A glutamine sits in the middle of this binding site, on a helix near the start of the target chain. Around it lie small hydrophobic side chains and a phenylalanine, with an acidic patch to one side and a cluster of arginines to the other. The target is a CdiI immunity protein domain-containing protein from Actinomycetes, possibly just one domain of it, and the binder is a nanobody.

The target sequence: MGVSSVALLDQWEQVIDFVEDSYHDNIDEYMYDLSVRDGIERRLARGAEPPWVAERLAELDARFRALLLPEPVRDDRPWWQAHIPAYAGADLAASLQVWYGVTVEVR

The starting nanobody: QVQLQESGGGLVQPGGSLRLSCAASGRISKRGSMSWFRQAPGKEREFVAVAPLLSGSIFYADSVQGRFTVSRDDAKNTVYLQMNSLKPEDTAVYYCAIHQGLNLDGEPDYWGQGTQVTVSS

Folding the sequences together gives this model.
Amino acid sequence: MGVSSVALLDQWEQVIDFVEDSYHDNIDEYMYDLSVRDGIERRLARGAEPPWVAERLAELDARFRALLLPEPVRDDRPWWQAHIPAYAGADLAASLQVWYGVTVEVR
Amino acid sequence: QVQLQESGGGLVQPGGSLRLSCAASGRISKRGSMSWFRQAPGKEREFVAVAPLLSGSIFYADSVQGRFTVSRDDAKNTVYLQMNSLKPEDTAVYYCAIHQGLNLDGEPDYWGQGTQVTVSS
């Protein structure tokens, strides 16, 4: 019953685009958007995907990693949740300060 | 709450065409999507197509690619499924569904009641 892998990868790219454009919503919305990547991880764990899916994902993941601070803010989650963006819109930046005590550039 | 109502199902000959509609009432998130699924007798429900509301992209299952087309009428909060070159294996109950967020791997948040499509020679 799953939606196609092309659709999931498209949604992940949209999240990355939002972050590249100084993600404007707060941390709750941000974490909900990141769940797209959780969905892709579950899809790959099932082992039925053609190799190009992992290749495209690696490309997108590299773009996203480049937007994140190198030090994680938590150690109990996958890397896409454990690291925070180096810059953000005002709402996310304020949320990150409240939740993690970390100041990021507001753009 | 969002409510979904499908229409347009029926009996059609192989090679024929049919157009399904799904009208949504209530609030759909801008990050959401409207989808079509189907379930044949004795089989699990399977993905047919998805139209994310934010992007202009529409994605199809391999089995219907090139034969089925999704379109939207945002003023009516309605999505359509144009089904061409229908085959007996397209026989199923077709369901409209909504995801309220970007993660399409999870279960849809809302389902319609379904509409029967029968392709019979």
């Amino acid at each position: 019953m799953g939606v196609s892998s092309v659709a999931l990868l498209d949604q992940w790219e949209q999240v990355i685009d939002f972050v590249e454009d100084s993600y404007h919503d707060n941390i709750d919305e941000y974490m909900y958007d990141l769940s797209v990547r959780d969905g892709i991880e579950r899809r790959l764990a099932r082992g039925a995907e053609p190799p190009w899916v992992a290749e495209r994902l690696a490309e997108l993941d590299a773009r996203f990693r480049a937007l994140l601070l190198p030090e994680p803010v938590r150690d109990d989650r996958p890397w896409w949740q454990a690291h925070i963006p180096a810059y953000a819109g005002a709402d996310l930046a304020a949320s990150l300060q409240v939740w993690y005590g970390v100041t990021v550039e507001v753009r | 709450q969002v409510q979904l109502q499908e229409s347009g199902g029926g009996l059609v000959q192989p090679g024929g065409s049919l157009r399904l509609s799904c009208a949504a009432s209530g609030r759909i998130s801008k990050r959401g999507s409207m989808s079509w699924f189907r379930q044949a007798p004795g089989k699990e429900r399977e993905f047919v197509a998805v139209a994310p509301l934010l992007s202009g992209s529409i994605f199809y299952a391999d089995s219907v690619q090139g034969r089925f087309t999704v379109s939207r009428d945002d003023a009516k909060n309605t999505v359509y499924l144009q089904m061409n070159s229908l085959k007996p294996e397209d026989t199923a109950v077709y369901y409209c569904a909504i995801h309220q967020g970007l993660n399409l791997d999870g279960e849809p948040d809302y389902w319609g009641q379904g509409t029967q499509v029968t392709v019979s020679s």

Numbering runs sequentially along each chain, with no antibody scheme. Every structure and binding effect here is a model's prediction, not a measurement.

That glutamine is Q11, and the nanobody's CDR2 and CDR3 loops both reach it. CDR3 also stretches toward the target's arginines, CDR1 faces the acidic patch, and the framework covers the target's N-terminus. Each variant makes one substitution in the parent sequence, meaning the best design so far.

We begin with L to N at position 102, in CDR3, where the leucine rests against the target's D33. The variant looks like a worse binder than the parent sequence in the prediction. The asparagine hydrogen bonds to the target's Y32 and S35 and touches V36, while its neighbor N103 loses hold of S35. The new polar contacts probably fail to repay the loss of a hydrophobic side chain.

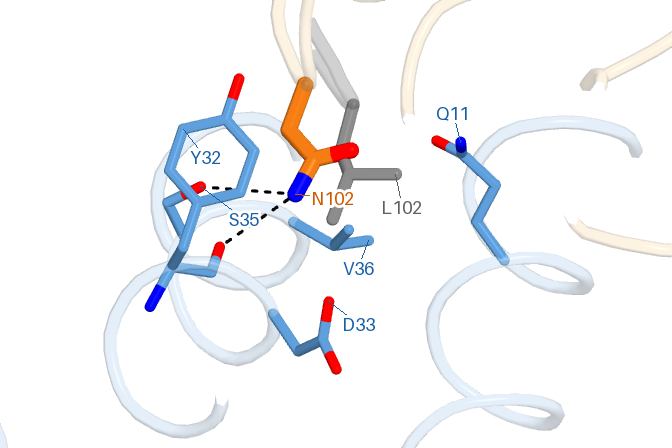
L to N at position 102 near the target's Y32, D33, S35 and V36, with the old side chain in gray, the new one in orange and target residues in blue. Here and below, any dashes link polar atoms that lie close in one sampled model; the text follows the consensus of the predictions, so the two can differ.

L to F at position 102 replaces the same leucine, beside the target's D33, with an aromatic ring. Its predicted effect is to improve binding. The phenylalanine keeps D33 and reaches the target's Q11, Q14, V15, F18 and V36, and the binder's L104 now meets A7. The ring seems to fill a partly hydrophobic hollow between helices that leucine leaves underfilled. F102 joins the parent sequence.

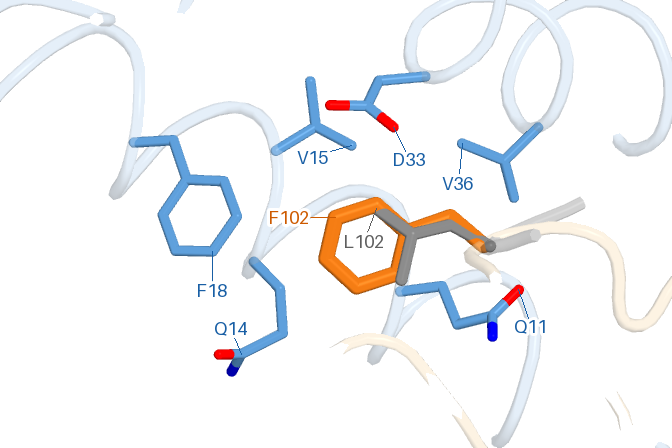
L to F at position 102, with the target's Q11, Q14, V15, F18, D33 and V36.

Two residues along comes L to T at position 104. This leucine lies against the target's V3, A7 and Q11, and makes a backbone hydrogen bond to Q11. With threonine, predicted binding is much worse. The new residue still touches V3 and hydrogen bonds to Q11, but no longer reaches A7. A shorter, more polar side chain likely covers too little of this surface.

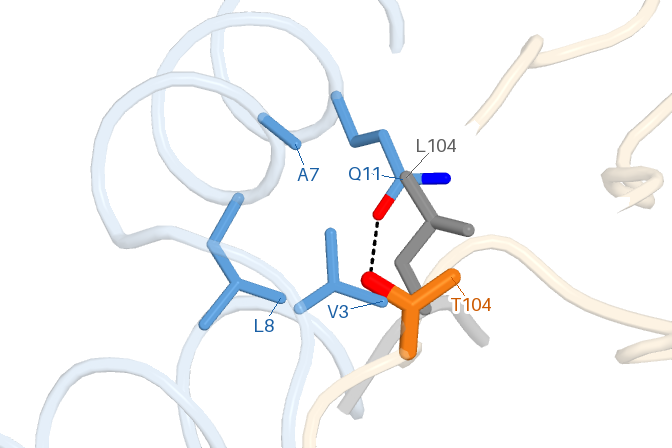
L to T at position 104, with the target's V3, A7, L8 and Q11.

L to V at position 104 keeps the residue facing the target's V3, A7 and Q11 hydrophobic, but shortens it. The model sees a far worse binder than the parent sequence. It cannot place the complex reliably, so there are no new contacts to interpret. Hydrophobicity alone appears insufficient, and valine may lack the reach, or branch too close to the backbone.

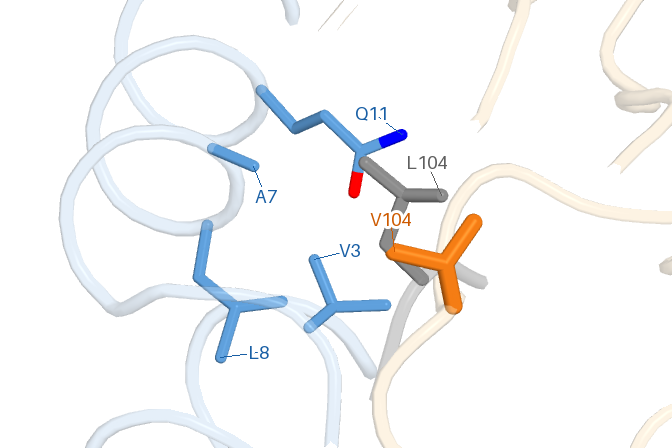
L to V at position 104, with the target's V3, A7, L8 and Q11.

L to S at position 104 offers that same patch of V3, A7 and Q11 a small hydroxyl side chain. This sharply reduces predicted binding. Serine only grazes the target's V3, L8, Q11, S35 and V36. Elsewhere, the binder's R31 loses contacts with Y23 and D33, and its F47 leaves V3, suggesting that the leucine helps seat the whole nanobody.

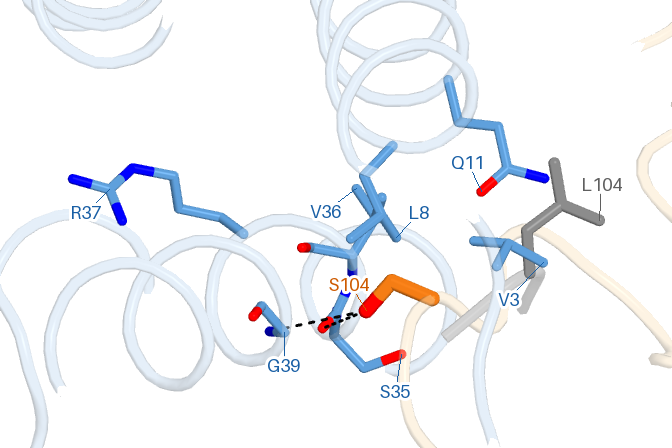
L to S at position 104, with the target's V3, L8, Q11, S35 and V36.

Also in CDR3 is G to T at position 101, where the glycine's backbone hydrogen bonds to the target's Q11. Under this substitution, binding is expected to be far worse. No dependable bound arrangement emerges, so contacts cannot explain the result. Glycine allows backbone angles and close approaches that threonine resists, and the loop may need that freedom.

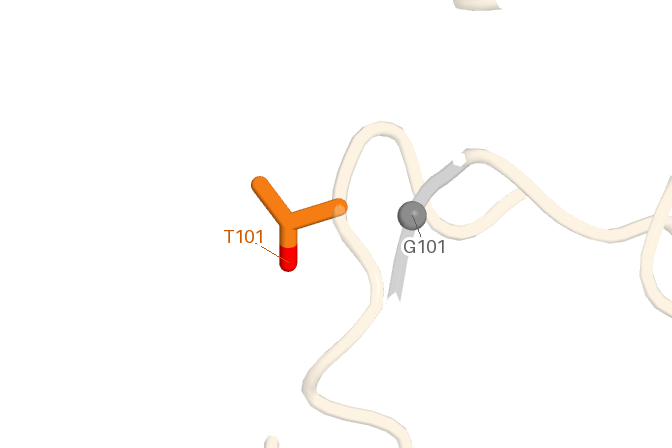
G to T at position 101, with no target residue near enough to be drawn.

Over in CDR1, we have R to K at position 31. The arginine forms salt bridges with the target's D25 and D33, hydrogen bonds to Y23, and leans on F18 and D33. The lysine variant is predicted to bind better than the parent sequence. It gives up Y23, keeps the other contacts and adds a salt bridge to E29. Its compact charged tip may fit more neatly among the carboxylates. K31 is carried forward alongside F102.

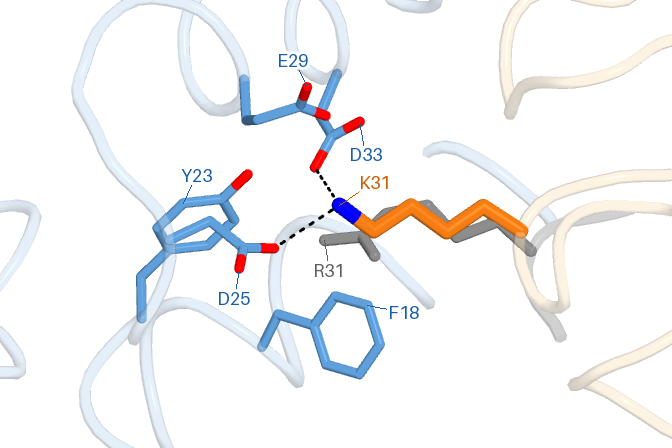
R to K at position 31, with the target's F18, Y23, D25, E29 and D33.

S to G at position 55, in CDR2, removes a side chain that hydrogen bonds to the target's D10 and touches Q14. The computed effect is to reduce binding. Glycine has only a glancing contact with Q14. CDR3 gains hydrogen bonds to the target's Q11 and Y32, but the binder's V50, P52 and F102 slip away from V3, Q11 and V36, respectively. The lost bond to D10, or a floppier loop, could be responsible.

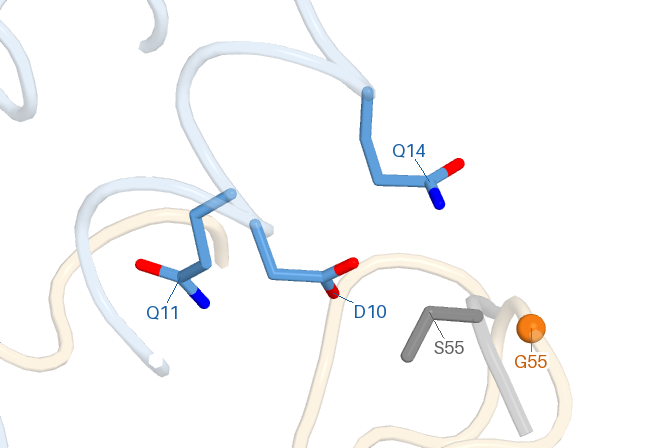
S to G at position 55, with the target's D10, Q11 and Q14.

Nearby is F to M at position 59, whose ring lies across the target's V6, A7 and D10. With methionine, modelled binding is much worse. V6 and A7 stay in contact but D10 does not, and the binder's F47, V50 and P52 lose their respective contacts with S4, V3 and Q11. A side chain that spans the helix as far as D10 may help hold this face of the nanobody in place.

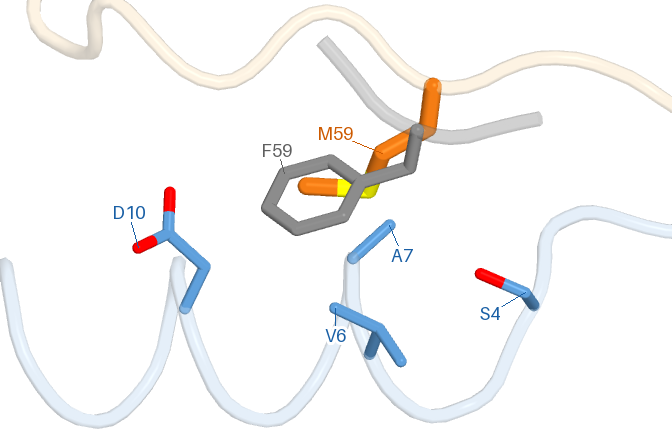
F to M at position 59, with the target's S4, V6, A7 and D10.

F to L at position 102 restores the original residue, now with K31 present, in place of the ring touching the target's Q11, Q14, V15, F18, D33 and V36. The variant comes out as a weaker predicted binder than the parent sequence. Leucine retains F18 and D33 and makes a backbone hydrogen bond to Q11, but misses Q14, V15 and V36. The binder's D105 also loses its salt bridge to R46. The ring's broader coverage likely still matters.

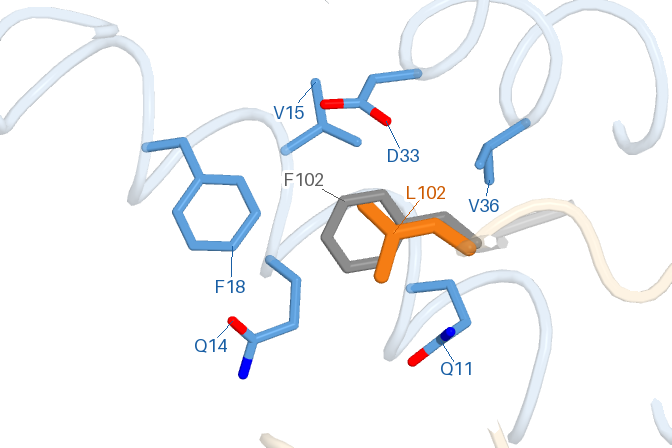
F to L at position 102, with the target's Q11, Q14, V15, F18, D33 and V36.

D to M at position 105 takes the charge off a CDR3 residue that sits by the target's G39 and forms salt bridges with R42, R43 and R46. The substitution lowers predicted binding. Methionine settles against the target's L8 and G39, but those salt bridges are gone, and CDR2 loses contacts with V3, Q11 and Q14. Some added hydrophobic contact is apparently a poor trade for a carboxylate among arginines.

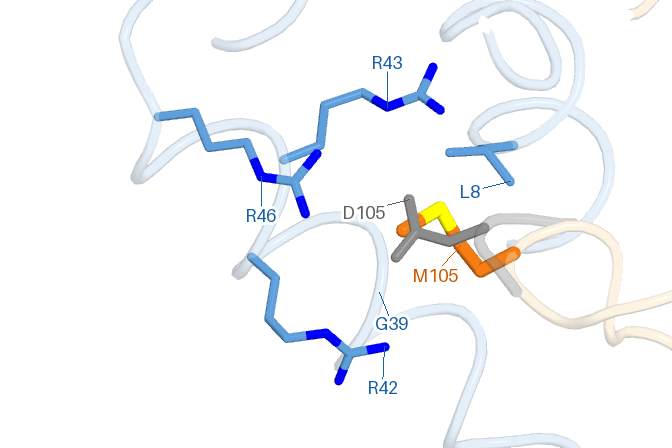
D to M at position 105, with the target's L8, G39, R42, R43 and R46.

N to D at position 103 changes a CDR3 amide that rests on the target's S35 and V36 and hydrogen bonds to the backbone of S35. With aspartate, binding is predicted to be better. The hydrogen bond disappears, but the side chain stays against both residues and gains a salt bridge to R42. Nearly the same shape now carries a charge that complements the arginine cluster, which plausibly explains the gain. The parent sequence now has K31, F102 and D103.

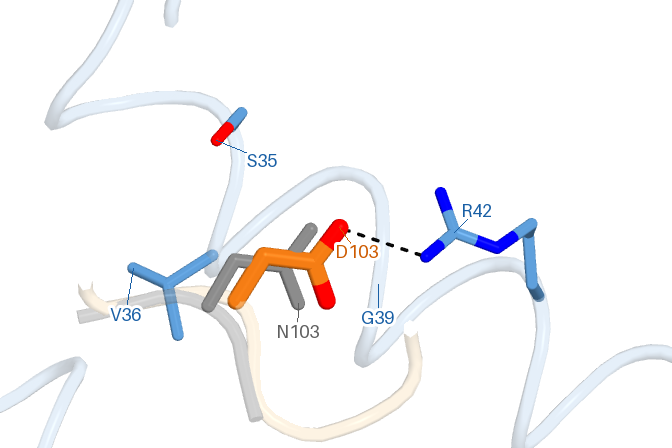
N to D at position 103, with the target's S35, V36, G39 and R42.

Back in CDR2, S to N at position 55 replaces the hydroxyl that hydrogen bonds to the target's D10 with an amide. The model makes this neither a better nor a worse binder than the parent sequence. Asparagine keeps the bond, and the binder's L54 picks up a contact with Q14. Either small polar side chain seems able to do the job, and the serine stays.

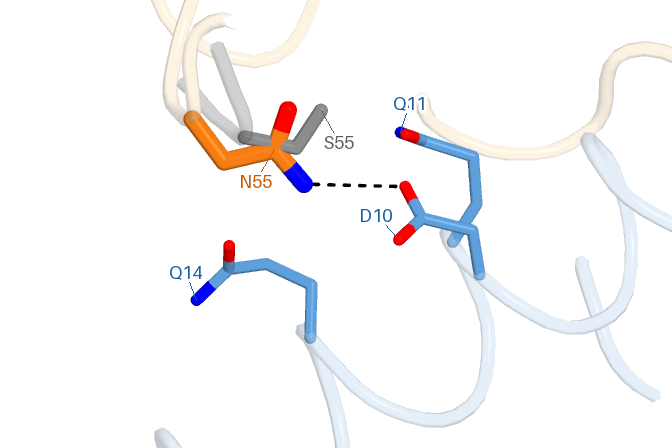
S to N at position 55, with the target's D10, Q11 and Q14.

F to L at position 102 comes up again, this time next to D103, with the ring still contacting the target's Q11, Q14, V15, F18, D33 and V36. The predicted effect is a drop in binding. Leucine touches only Q11 and D33, while the binder's K31 loses E29, S55 loses D10 and L104 loses A7. The preference for phenylalanine holds across these backgrounds, probably because it fills the hollow better.

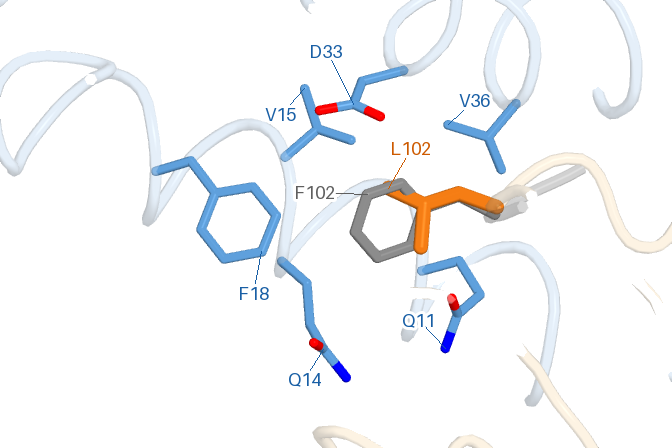
F to L at position 102 in the D103 background, with the target's Q11, Q14, V15, F18, D33 and V36.

L to G at position 104 deletes the side chain lying against the target's V3, A7 and Q11. Computed binding is far worse. Glycine makes only a hydrogen bond between its backbone and that of V3, and the framework contact with the target's G2 passes from F47 to F37. A backbone bond seems unable to replace the surface that leucine buries.

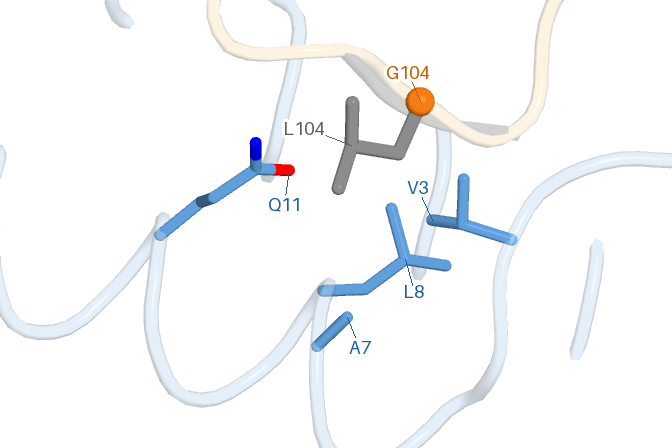
L to G at position 104, with the target's V3, A7, L8 and Q11.

F to R at position 59 puts a long, charged side chain where the ring covers the target's V6, A7 and D10. In the prediction, the variant binds about as well as the parent sequence. Arginine keeps V6 and A7 and forms a salt bridge with D10, but it also comes close to the target's like-charged R56, and the binder's S55 loses its bond to D10. These effects may cancel. Unlike methionine, arginine still engages D10, which could be why it is tolerated. F59 remains.

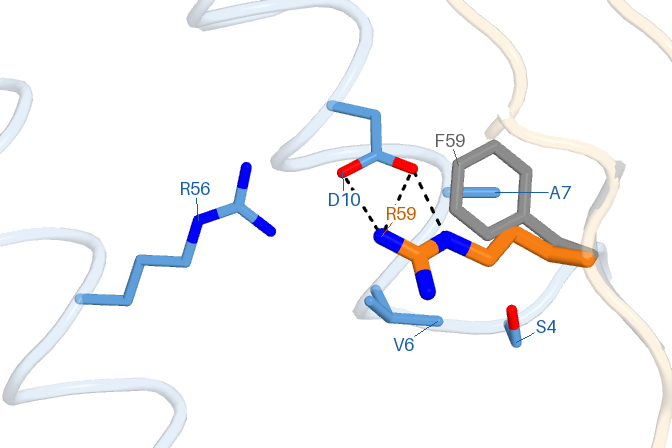
F to R at position 59, with the target's V6, A7, D10 and R56.

S to T at position 57 alters a CDR2 residue with no consistent target contact. This does essentially nothing to predicted binding. Threonine makes no lasting contact either, so its extra methyl group presumably has little to act on. The parent sequence keeps its serine.

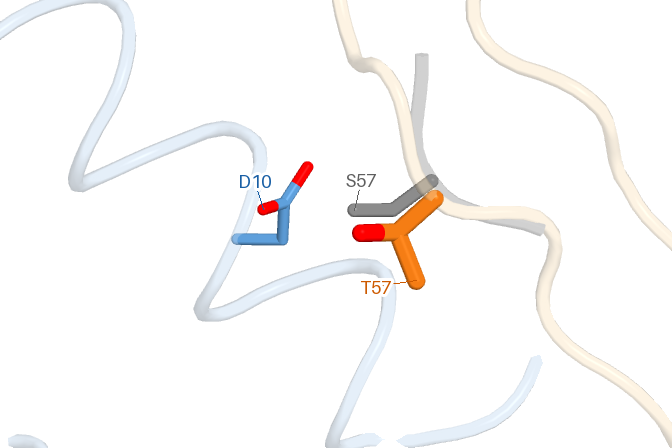
S to T at position 57, with the target's D10.

L to M at position 104 presents the target's V3, A7 and Q11 with a longer, unbranched hydrophobic side chain. With methionine, expected binding is worse, though the drop is smaller than for the shorter residues. It keeps leucine's contacts and adds L8, so the contacts alone do not explain the loss. Leucine may simply fit more snugly, with less flexibility to give up on binding.

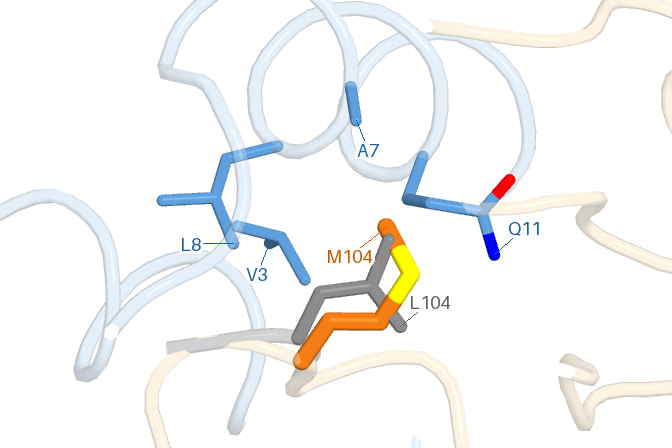
L to M at position 104, with the target's V3, A7, L8 and Q11.

The best design overall carries R to K at position 31, L to F at position 102 and N to D at position 103. It is predicted to bind far better than the starting nanobody, and the model is confident in its interface.

The final sequence: QVQLQESGGGLVQPGGSLRLSCAASGRISKKGSMSWFRQAPGKEREFVAVAPLLSGSIFYADSVQGRFTVSRDDAKNTVYLQMNSLKPEDTAVYYCAIHQGFDLDGEPDYWGQGTQVTVSS

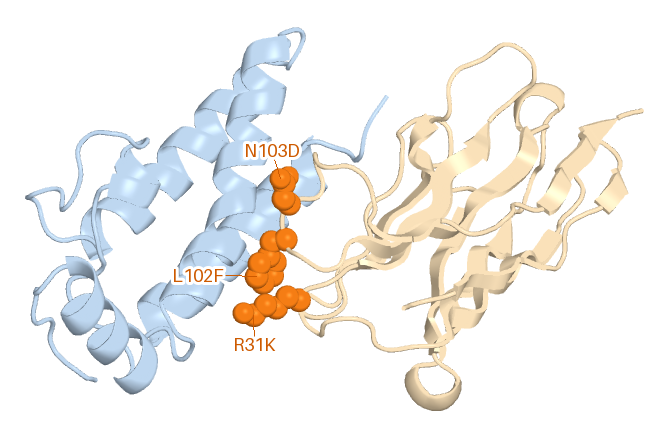
The whole final complex, with the target in pale blue, the binder in pale orange and the side chains that differ from the start as orange spheres.

For this target, the predictions favor a well-fitted hydrophobic center with matching charges on either side. CDR3 supplies the center, with an aromatic ring at position 102 reaching the target's V15, F18 and V36, and leucine at 104 against V3, A7 and Q11. Position 104 is especially demanding, since every replacement tried lowers predicted binding. Glycine at 101 is worth keeping, although only threonine was tested against it.

On the flanks, the model prefers lysine at binder position 31 for the target's D25, E29 and D33, and aspartates at 103 and 105 for its arginine cluster. In CDR2, it favors a small polar residue at 55 and a side chain at 59 that covers the target's V6 and A7 while reaching D10, as phenylalanine and arginine both do. The substitutions to avoid, by these predictions, are those that shrink the hydrophobic center, remove the charge at 105, put glycine at 55 or put methionine at 59.